The target is a probable thymidylate kinase from Archaea.

Target sequence: MKRGVLIVLEGIDGAGKTTHAKLLTEWLREEGYIVSLTKEPTSGEIGSLIRKQLQRRVFHPATLALLFAADRLEHAESELKPRIEAGEVIVSDRYVESSICYQAAEGVDVEWIEDINKWALNADLTILLDVDAQTAMERMGSKFKDKFEEESFLERVRKIYLERAKEKGYLVIDATPPVEDVQMKIRRIVASFMKNCENFIFKGLKVCSGDEEV

Starting binder sequence: SGLSLPEAVQQAIDNLKELFPGLTDDQIAQLRQIMEDAGGLEDMNEFLERFFKFMKEEKITTQSIAQFNALMLILLNFIDAVEEAQREARQ

None of these binders has been made or assayed; all structures and binding effects are computed predictions.

## Round 1: Ile65Tyr

The predicted binding call for Ile65Tyr, in the binder's fourth helix, is no change. The binder cannot be placed reliably on the target with either the branched aliphatic side chain or the larger phenol, so there are no contacts to compare. The starting design remains the parent sequence, on which the next mutation is made.

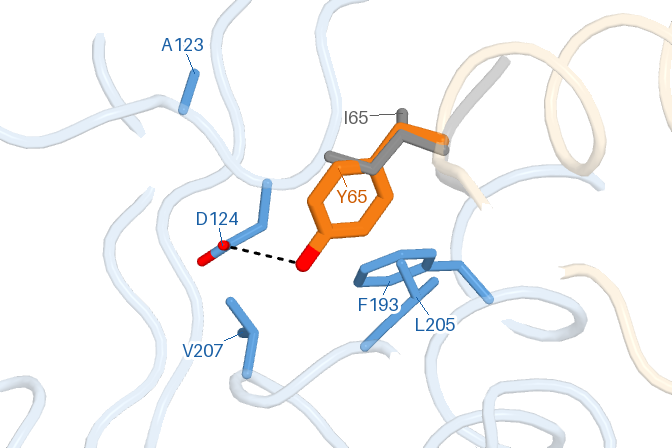
Ile65Tyr near target Asp124, Phe193, Leu205 and Val207, with the old side chain gray, the new one orange and target residues blue. Throughout, dashed lines are the polar contacts of just the one model drawn; the text counts only contacts that most of the models share.

## Round 2: Ile79Phe

With Ile79Phe in place, predicted binding is weaker than for the parent sequence. The mutation puts an aromatic ring farther along helix 4, but the binder's placement stays uncertain and contacts cannot explain the loss. Ile79 is kept.

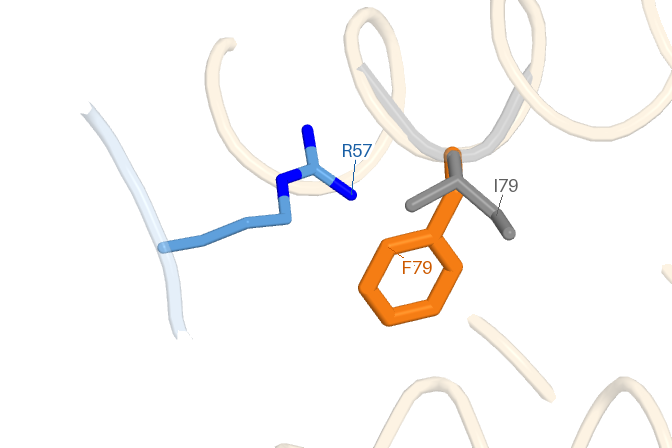
Ile79Phe near target Arg57, with the old binder laid onto the new pose.

## Round 3: Asn69Leu

Modelling places Asn69Leu below the parent sequence. Leucine is close to asparagine in size but lacks its hydrogen-bonding amide. That may matter at this helix 4 position, although neither model is dependable enough to identify a partner. Asn69 stays.

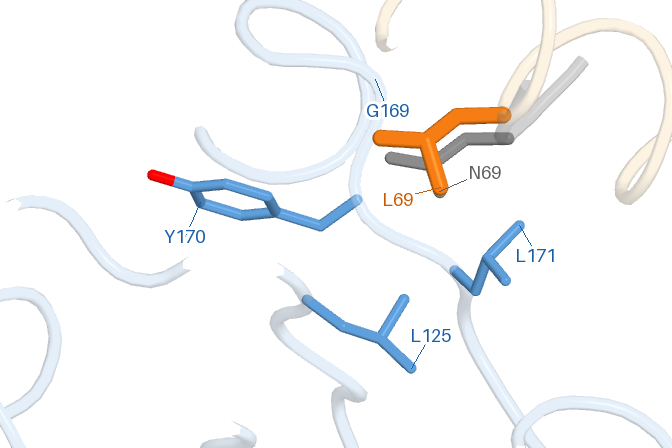
Asn69Leu with target Leu125, Gly169, Tyr170 and Leu171.

## Round 4: Met72Arg

The computed call for Met72Arg is a loss of binding. A flexible, nonpolar side chain in helix 4 becomes a charged one, and the complex still has no settled geometry from which to read a cause. The mutation is dropped.

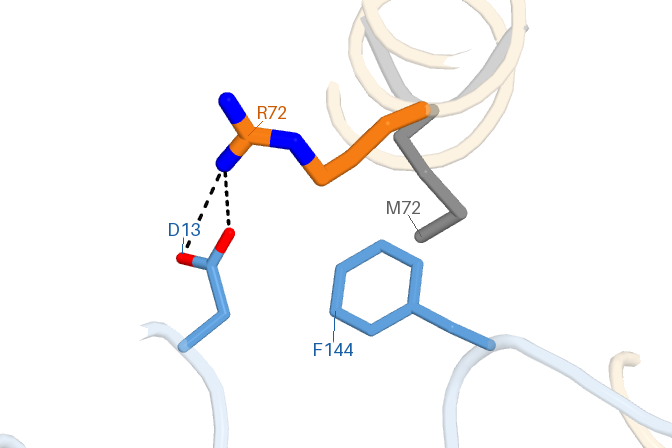
Met72Arg near target Asp13 and Phe144, with the old binder laid onto the new pose.

## Round 5: Thr61Tyr

With Thr61Tyr in place, binding is predicted to be far stronger than for the parent sequence. The binder now takes a well-defined position, in which Tyr61, in the loop before helix 4, lies against target loop residues Phe200, Ile201 and Lys203. The broad ring probably covers these nonpolar groups, including the hydrocarbon stem of the lysine, better than a short threonine can. This variant becomes the parent sequence.

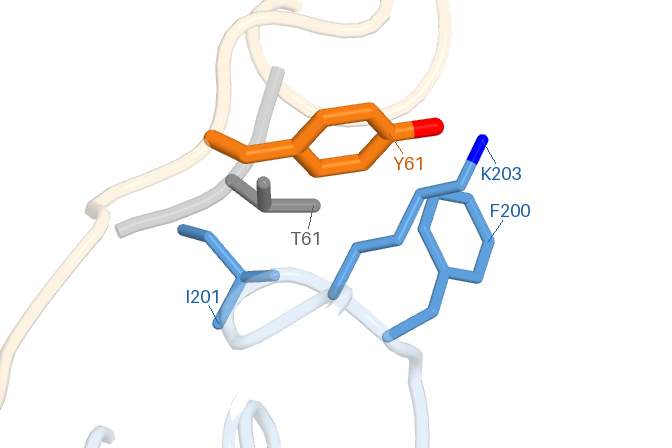
Thr61Tyr with target Phe200, Ile201 and Lys203.

## Round 6: Phe52Ser, Tyr61Trp, Ala66Trp, Asn69Met

The prediction puts Phe52Ser, Tyr61Trp, Ala66Trp and Asn69Met together far below the parent sequence. In the parent, Phe52 of helix 3 rests on target Ser192, Asn196 and Ile201, and Tyr61 covers the target loop. Binder Ala66 grazes target Lys168 and Gly169, while Asn69 hydrogen-bonds to the target's Gly169 backbone and leans on its Leu171.

The variant has no reliable placement. Losing a ring, losing an amide or crowding by the tryptophans could each be responsible, and all four mutations are discarded.

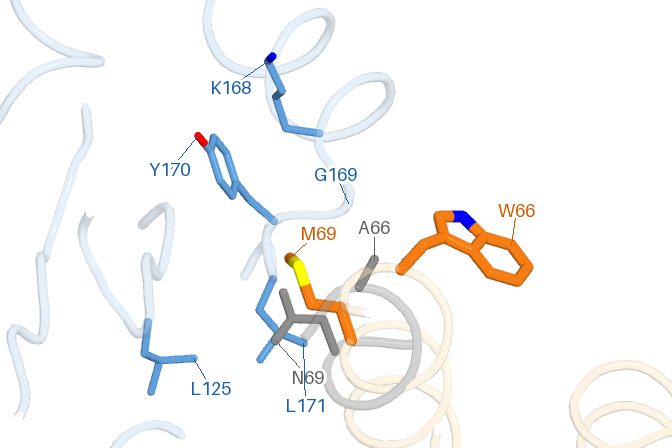
Asn69Met and Ala66Trp near target Lys168, Gly169 and Leu171, with the variant laid onto the earlier design's pose.

## Round 7: Ala66Arg

The predicted binding call for Ala66Arg is a gain. Where alanine only brushes target Lys168 and Gly169, arginine extends from helix 4, lies against Gly169 and hydrogen-bonds to the backbone of target Glu167. Carbonyls at the end of a helix often lack partners, so a long, positively charged donor plausibly suits this site. Arg66 is carried forward.

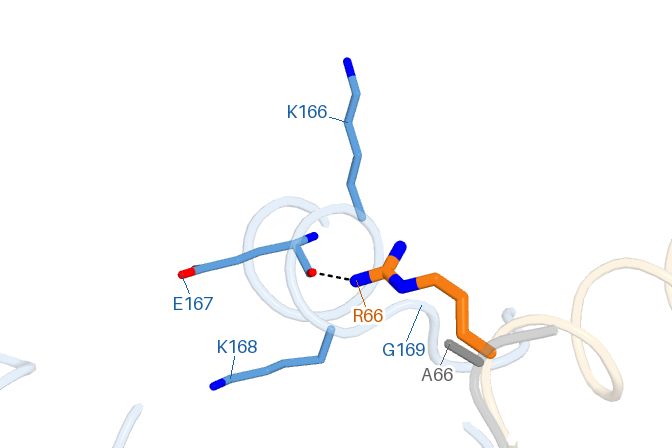
Ala66Arg with target Lys166, Glu167, Lys168 and Gly169.

## Round 8: Gln11Glu, Met44Leu, Glu49Asp, Leu73Thr

With Gln11Glu, Met44Leu, Glu49Asp and Leu73Thr in place, modelled binding is stronger than for the parent sequence. In helix 3, Asp49 forms a salt bridge with target Lys195, which the longer glutamate hardly engages. Binder positions 44 and 73 keep their marginal contacts with target Arg188 and Leu171, respectively, and position 11 in helix 1 has no lasting target contact before or after.

Elsewhere, hydrogen bonds appear from binder Asn45 to target Arg188 and from binder Arg66 to the target's Lys168 backbone. The added polar contacts may explain the gain, but no single mutation can be credited. All four enter the parent sequence.

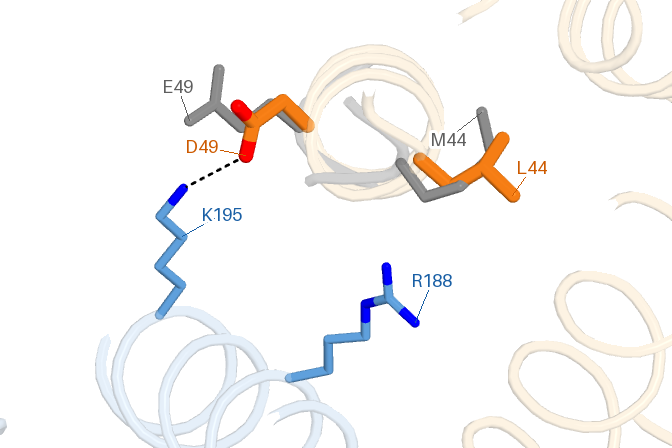
Glu49Asp and Met44Leu with target Arg188 and Lys195.

## Round 9: Phe68Ile

Modelling ranks Phe68Ile far below the parent sequence. Phe68, in helix 4, nestles against target Ser192, Phe193 and Asn196, and with isoleucine the binder loses its defined position altogether. Since both residues are hydrophobic, the reach and flat face of the ring appear to be what this site needs. Phe68 is retained.

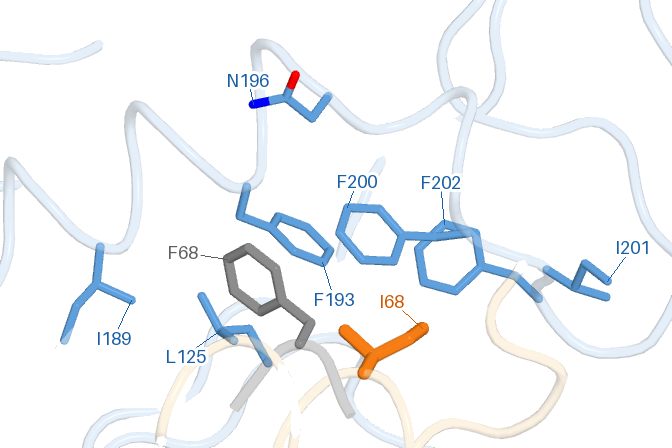
Phe68Ile with target Leu125, Phe193, Asn196 and Phe200.

## Round 10: Lys56Arg, Tyr61Lys, Arg66Ala, Asn69Ser

The computed binding call for Lys56Arg, Tyr61Lys, Arg66Ala and Asn69Ser together is a loss. Arg56 in helix 3 gains a hydrogen bond to target Asn196 and closer contact with Asn199, while Ser69 preserves the interactions with target Gly169 and Leu171. However, Lys61 only skims target Glu198 and Asn199, whereas Tyr61 in this parent sits against Asn199. Ala66 gives up arginine's hydrogen bonds to the target backbone at Lys166, Glu167 and Lys168.

A cost at position 66 agrees with round 7, though its share is not isolated here. The parent sequence stands.

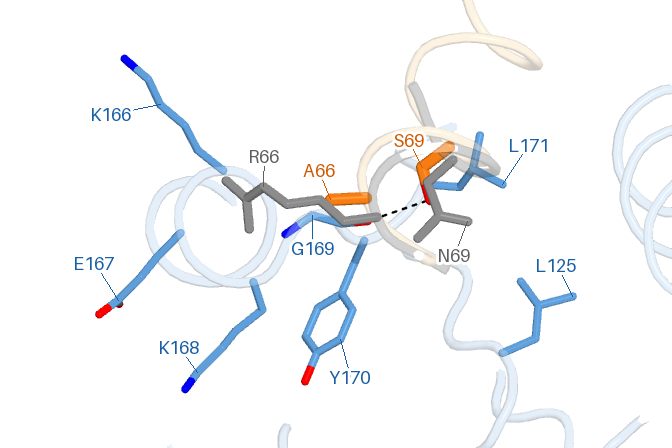
Asn69Ser and Arg66Ala with target Leu125 and the segment from Lys166 to Leu171.

## Round 11: Thr62Val

With Thr62Val in place, binding is expected to be stronger than for the parent sequence. Threonine in this binder loop makes only glancing contact with target Asn196 and Phe200. Valine, similar in shape but with a methyl replacing the hydroxyl, settles against Phe200, and its backbone hydrogen-bonds to that of target Ile201. The better nonpolar match may draw the two loops close enough to pair. Val62 is adopted.

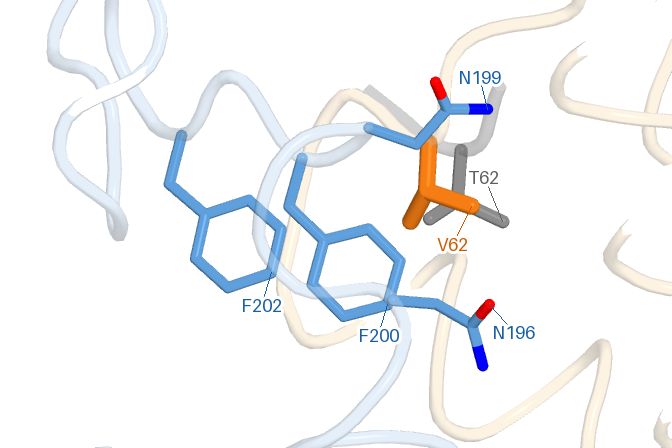
Thr62Val with target Asn196, Asn199, Phe200 and Phe202.

## Round 12: Ile65Met

The prediction places Ile65Met level with the parent sequence. Isoleucine contacts target Phe193 and Phe202, whereas methionine keeps only Phe193, and binder Arg66 loses its hydrogen bond to the target's Lys168 backbone. These losses carry no evident cost, suggesting some tolerance at position 65. With nothing gained, Ile65 stays.

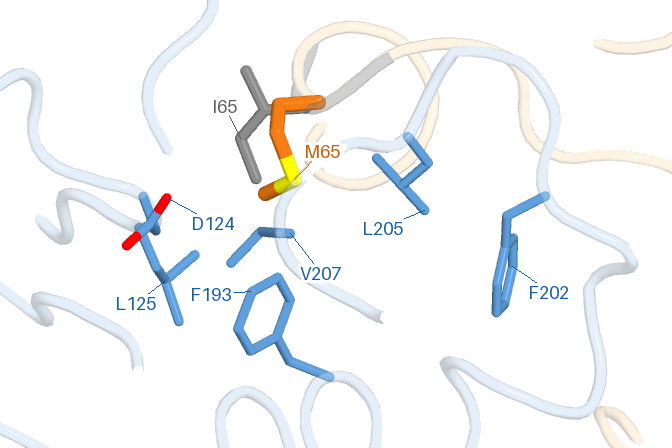
Ile65Met with target Leu125, Phe193 and Phe202.

## Round 13: Leu44Lys, Phe68Glu, Asp80Met, Glu83Ser

The predicted binding call for Leu44Lys, Phe68Glu, Asp80Met and Glu83Ser together is a large loss. In the parent, Phe68 sits among target Leu125, Ser192, Phe193 and Phe200, a mostly nonpolar setting ill suited to a carboxylate. Asp80 and Glu83 in helix 4 form salt bridges with target Lys185 and Arg188, respectively, which neutral replacements cannot make. Leu44 lightly touches that same arginine, which could repel a lysine.

Any of these changes may contribute, and the variant can no longer be positioned with confidence. None is kept.

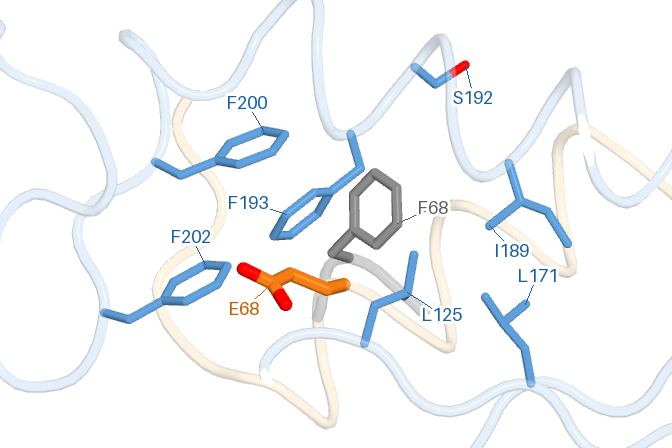
Phe68Glu near target Leu125, Ser192, Phe193 and Phe200, with the variant laid onto the earlier design's pose.

## Round 14: Ser64Ile

With Ser64Ile in place, computed binding is weaker than for the parent sequence. Serine has only a faint contact with target Phe202 and isoleucine has no persistent one, so contacts explain little. Serine just ahead of a helix often caps it, and isoleucine might disturb the start of helix 4. Ser64 remains.

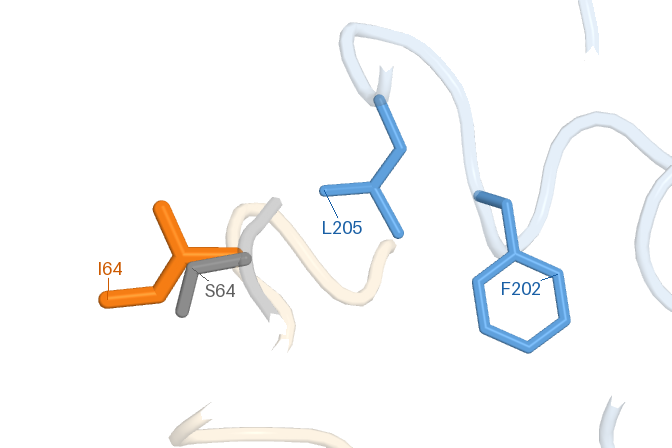
Ser64Ile with target Phe202 and Leu205.

## Round 15: Asn45Gln

Modelling puts Asn45Gln about level with the parent sequence. Lengthening this helix 3 amide reduces its hydrogen bond with target Arg188 to a passing contact. Meanwhile, binder Phe52 gains contact with target Ile201, and binder Phe68 with target Phe202. The changes may offset one another, or the hydrogen bond may matter little. Asn45 is kept.

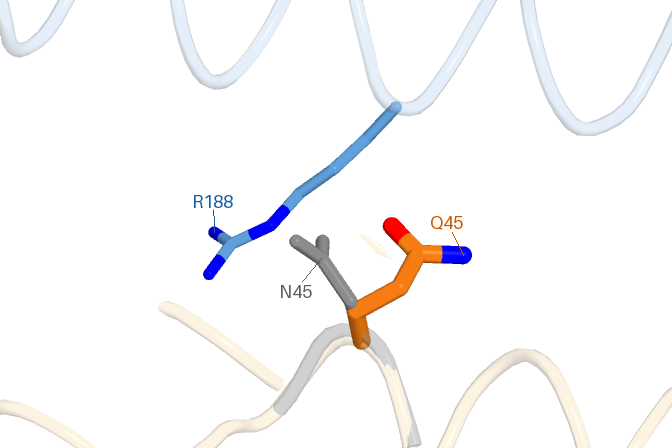
Asn45Gln with target Arg188.

## Round 16: Ile60Thr, Asn69Gly, Met72Gln, Glu83Asp

The computed binding call for Ile60Thr, Asn69Gly, Met72Gln and Glu83Asp together is a large loss. Binder loop residue Ile60 has no stable target contact, but the other positions do. Glycine removes the amide that meets the target's Gly169 backbone and may loosen helix 4. Glutamine brings polarity where Met72 lies against target Leu171, Ile189 and Ser192, and aspartate shortens the acid that reaches target Arg188. The variant has no trustworthy placement, so these effects cannot be separated, and it is set aside.

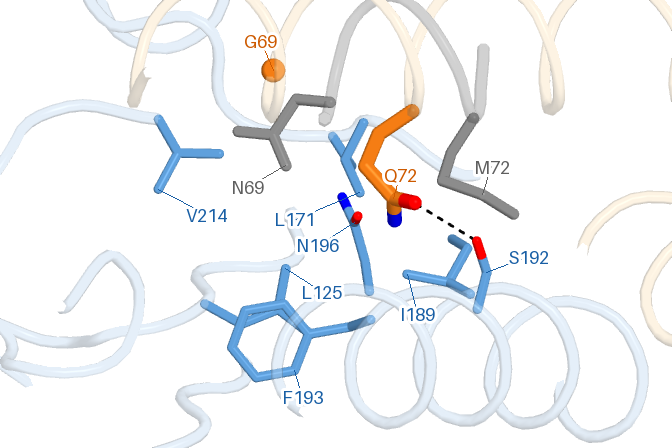
Met72Gln and Asn69Gly with target Leu125, Leu171, Ile189 and Ser192.

## The resulting design and the target's preferences

The best design is the one from round 11, predicted to bind far better than the start through a confidently modelled interface. It carries Gln11Glu, Met44Leu, Glu49Asp, Thr61Tyr, Thr62Val, Ala66Arg and Leu73Thr.

Final binder sequence: SGLSLPEAVQEAIDNLKELFPGLTDDQIAQLRQIMEDAGGLEDLNEFLDRFFKFMKEEKIYVQSIRQFNALMTILLNFIDAVEEAQREARQ

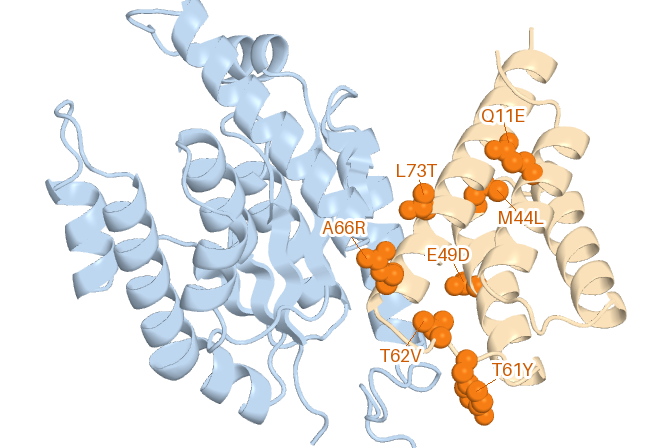
The whole final complex, with the target pale blue, the binder pale orange and side chains that differ from the start as orange spheres.

The predictions favor a nonpolar center: an aromatic ring at binder position 68 against target Leu125, Phe193 and Phe200, and methionine at 72 against target Leu171 and Ile189. Binder Phe52, Ile65 and Leu76 extend this surface, while Leu48 and Ile79 lie against target Arg188. For the target loop around Phe200 and Ile201, the preferred partners are tyrosine at 61 and valine at 62, each supported by a single mutation.

Around that center, the models favor polar partners. Arginine at 66 and a small hydrogen-bonding side chain such as asparagine at 69 meet the target backbone from Glu167 to Gly169. Acids at 80 and 83 pair with target Lys185 and Arg188, although their individual value is untested. The salt bridge from binder Asp49 is not among the final design's main contacts.

The predictions argue against removing the ring at 68, even for another hydrophobic group, and against isoleucine at 64. More tentatively, since the evidence comes from combined mutations or uncertain placements, they disfavor phenylalanine at 79, polar or charged residues at 72, and residues at 69 that offer no side-chain hydrogen bond.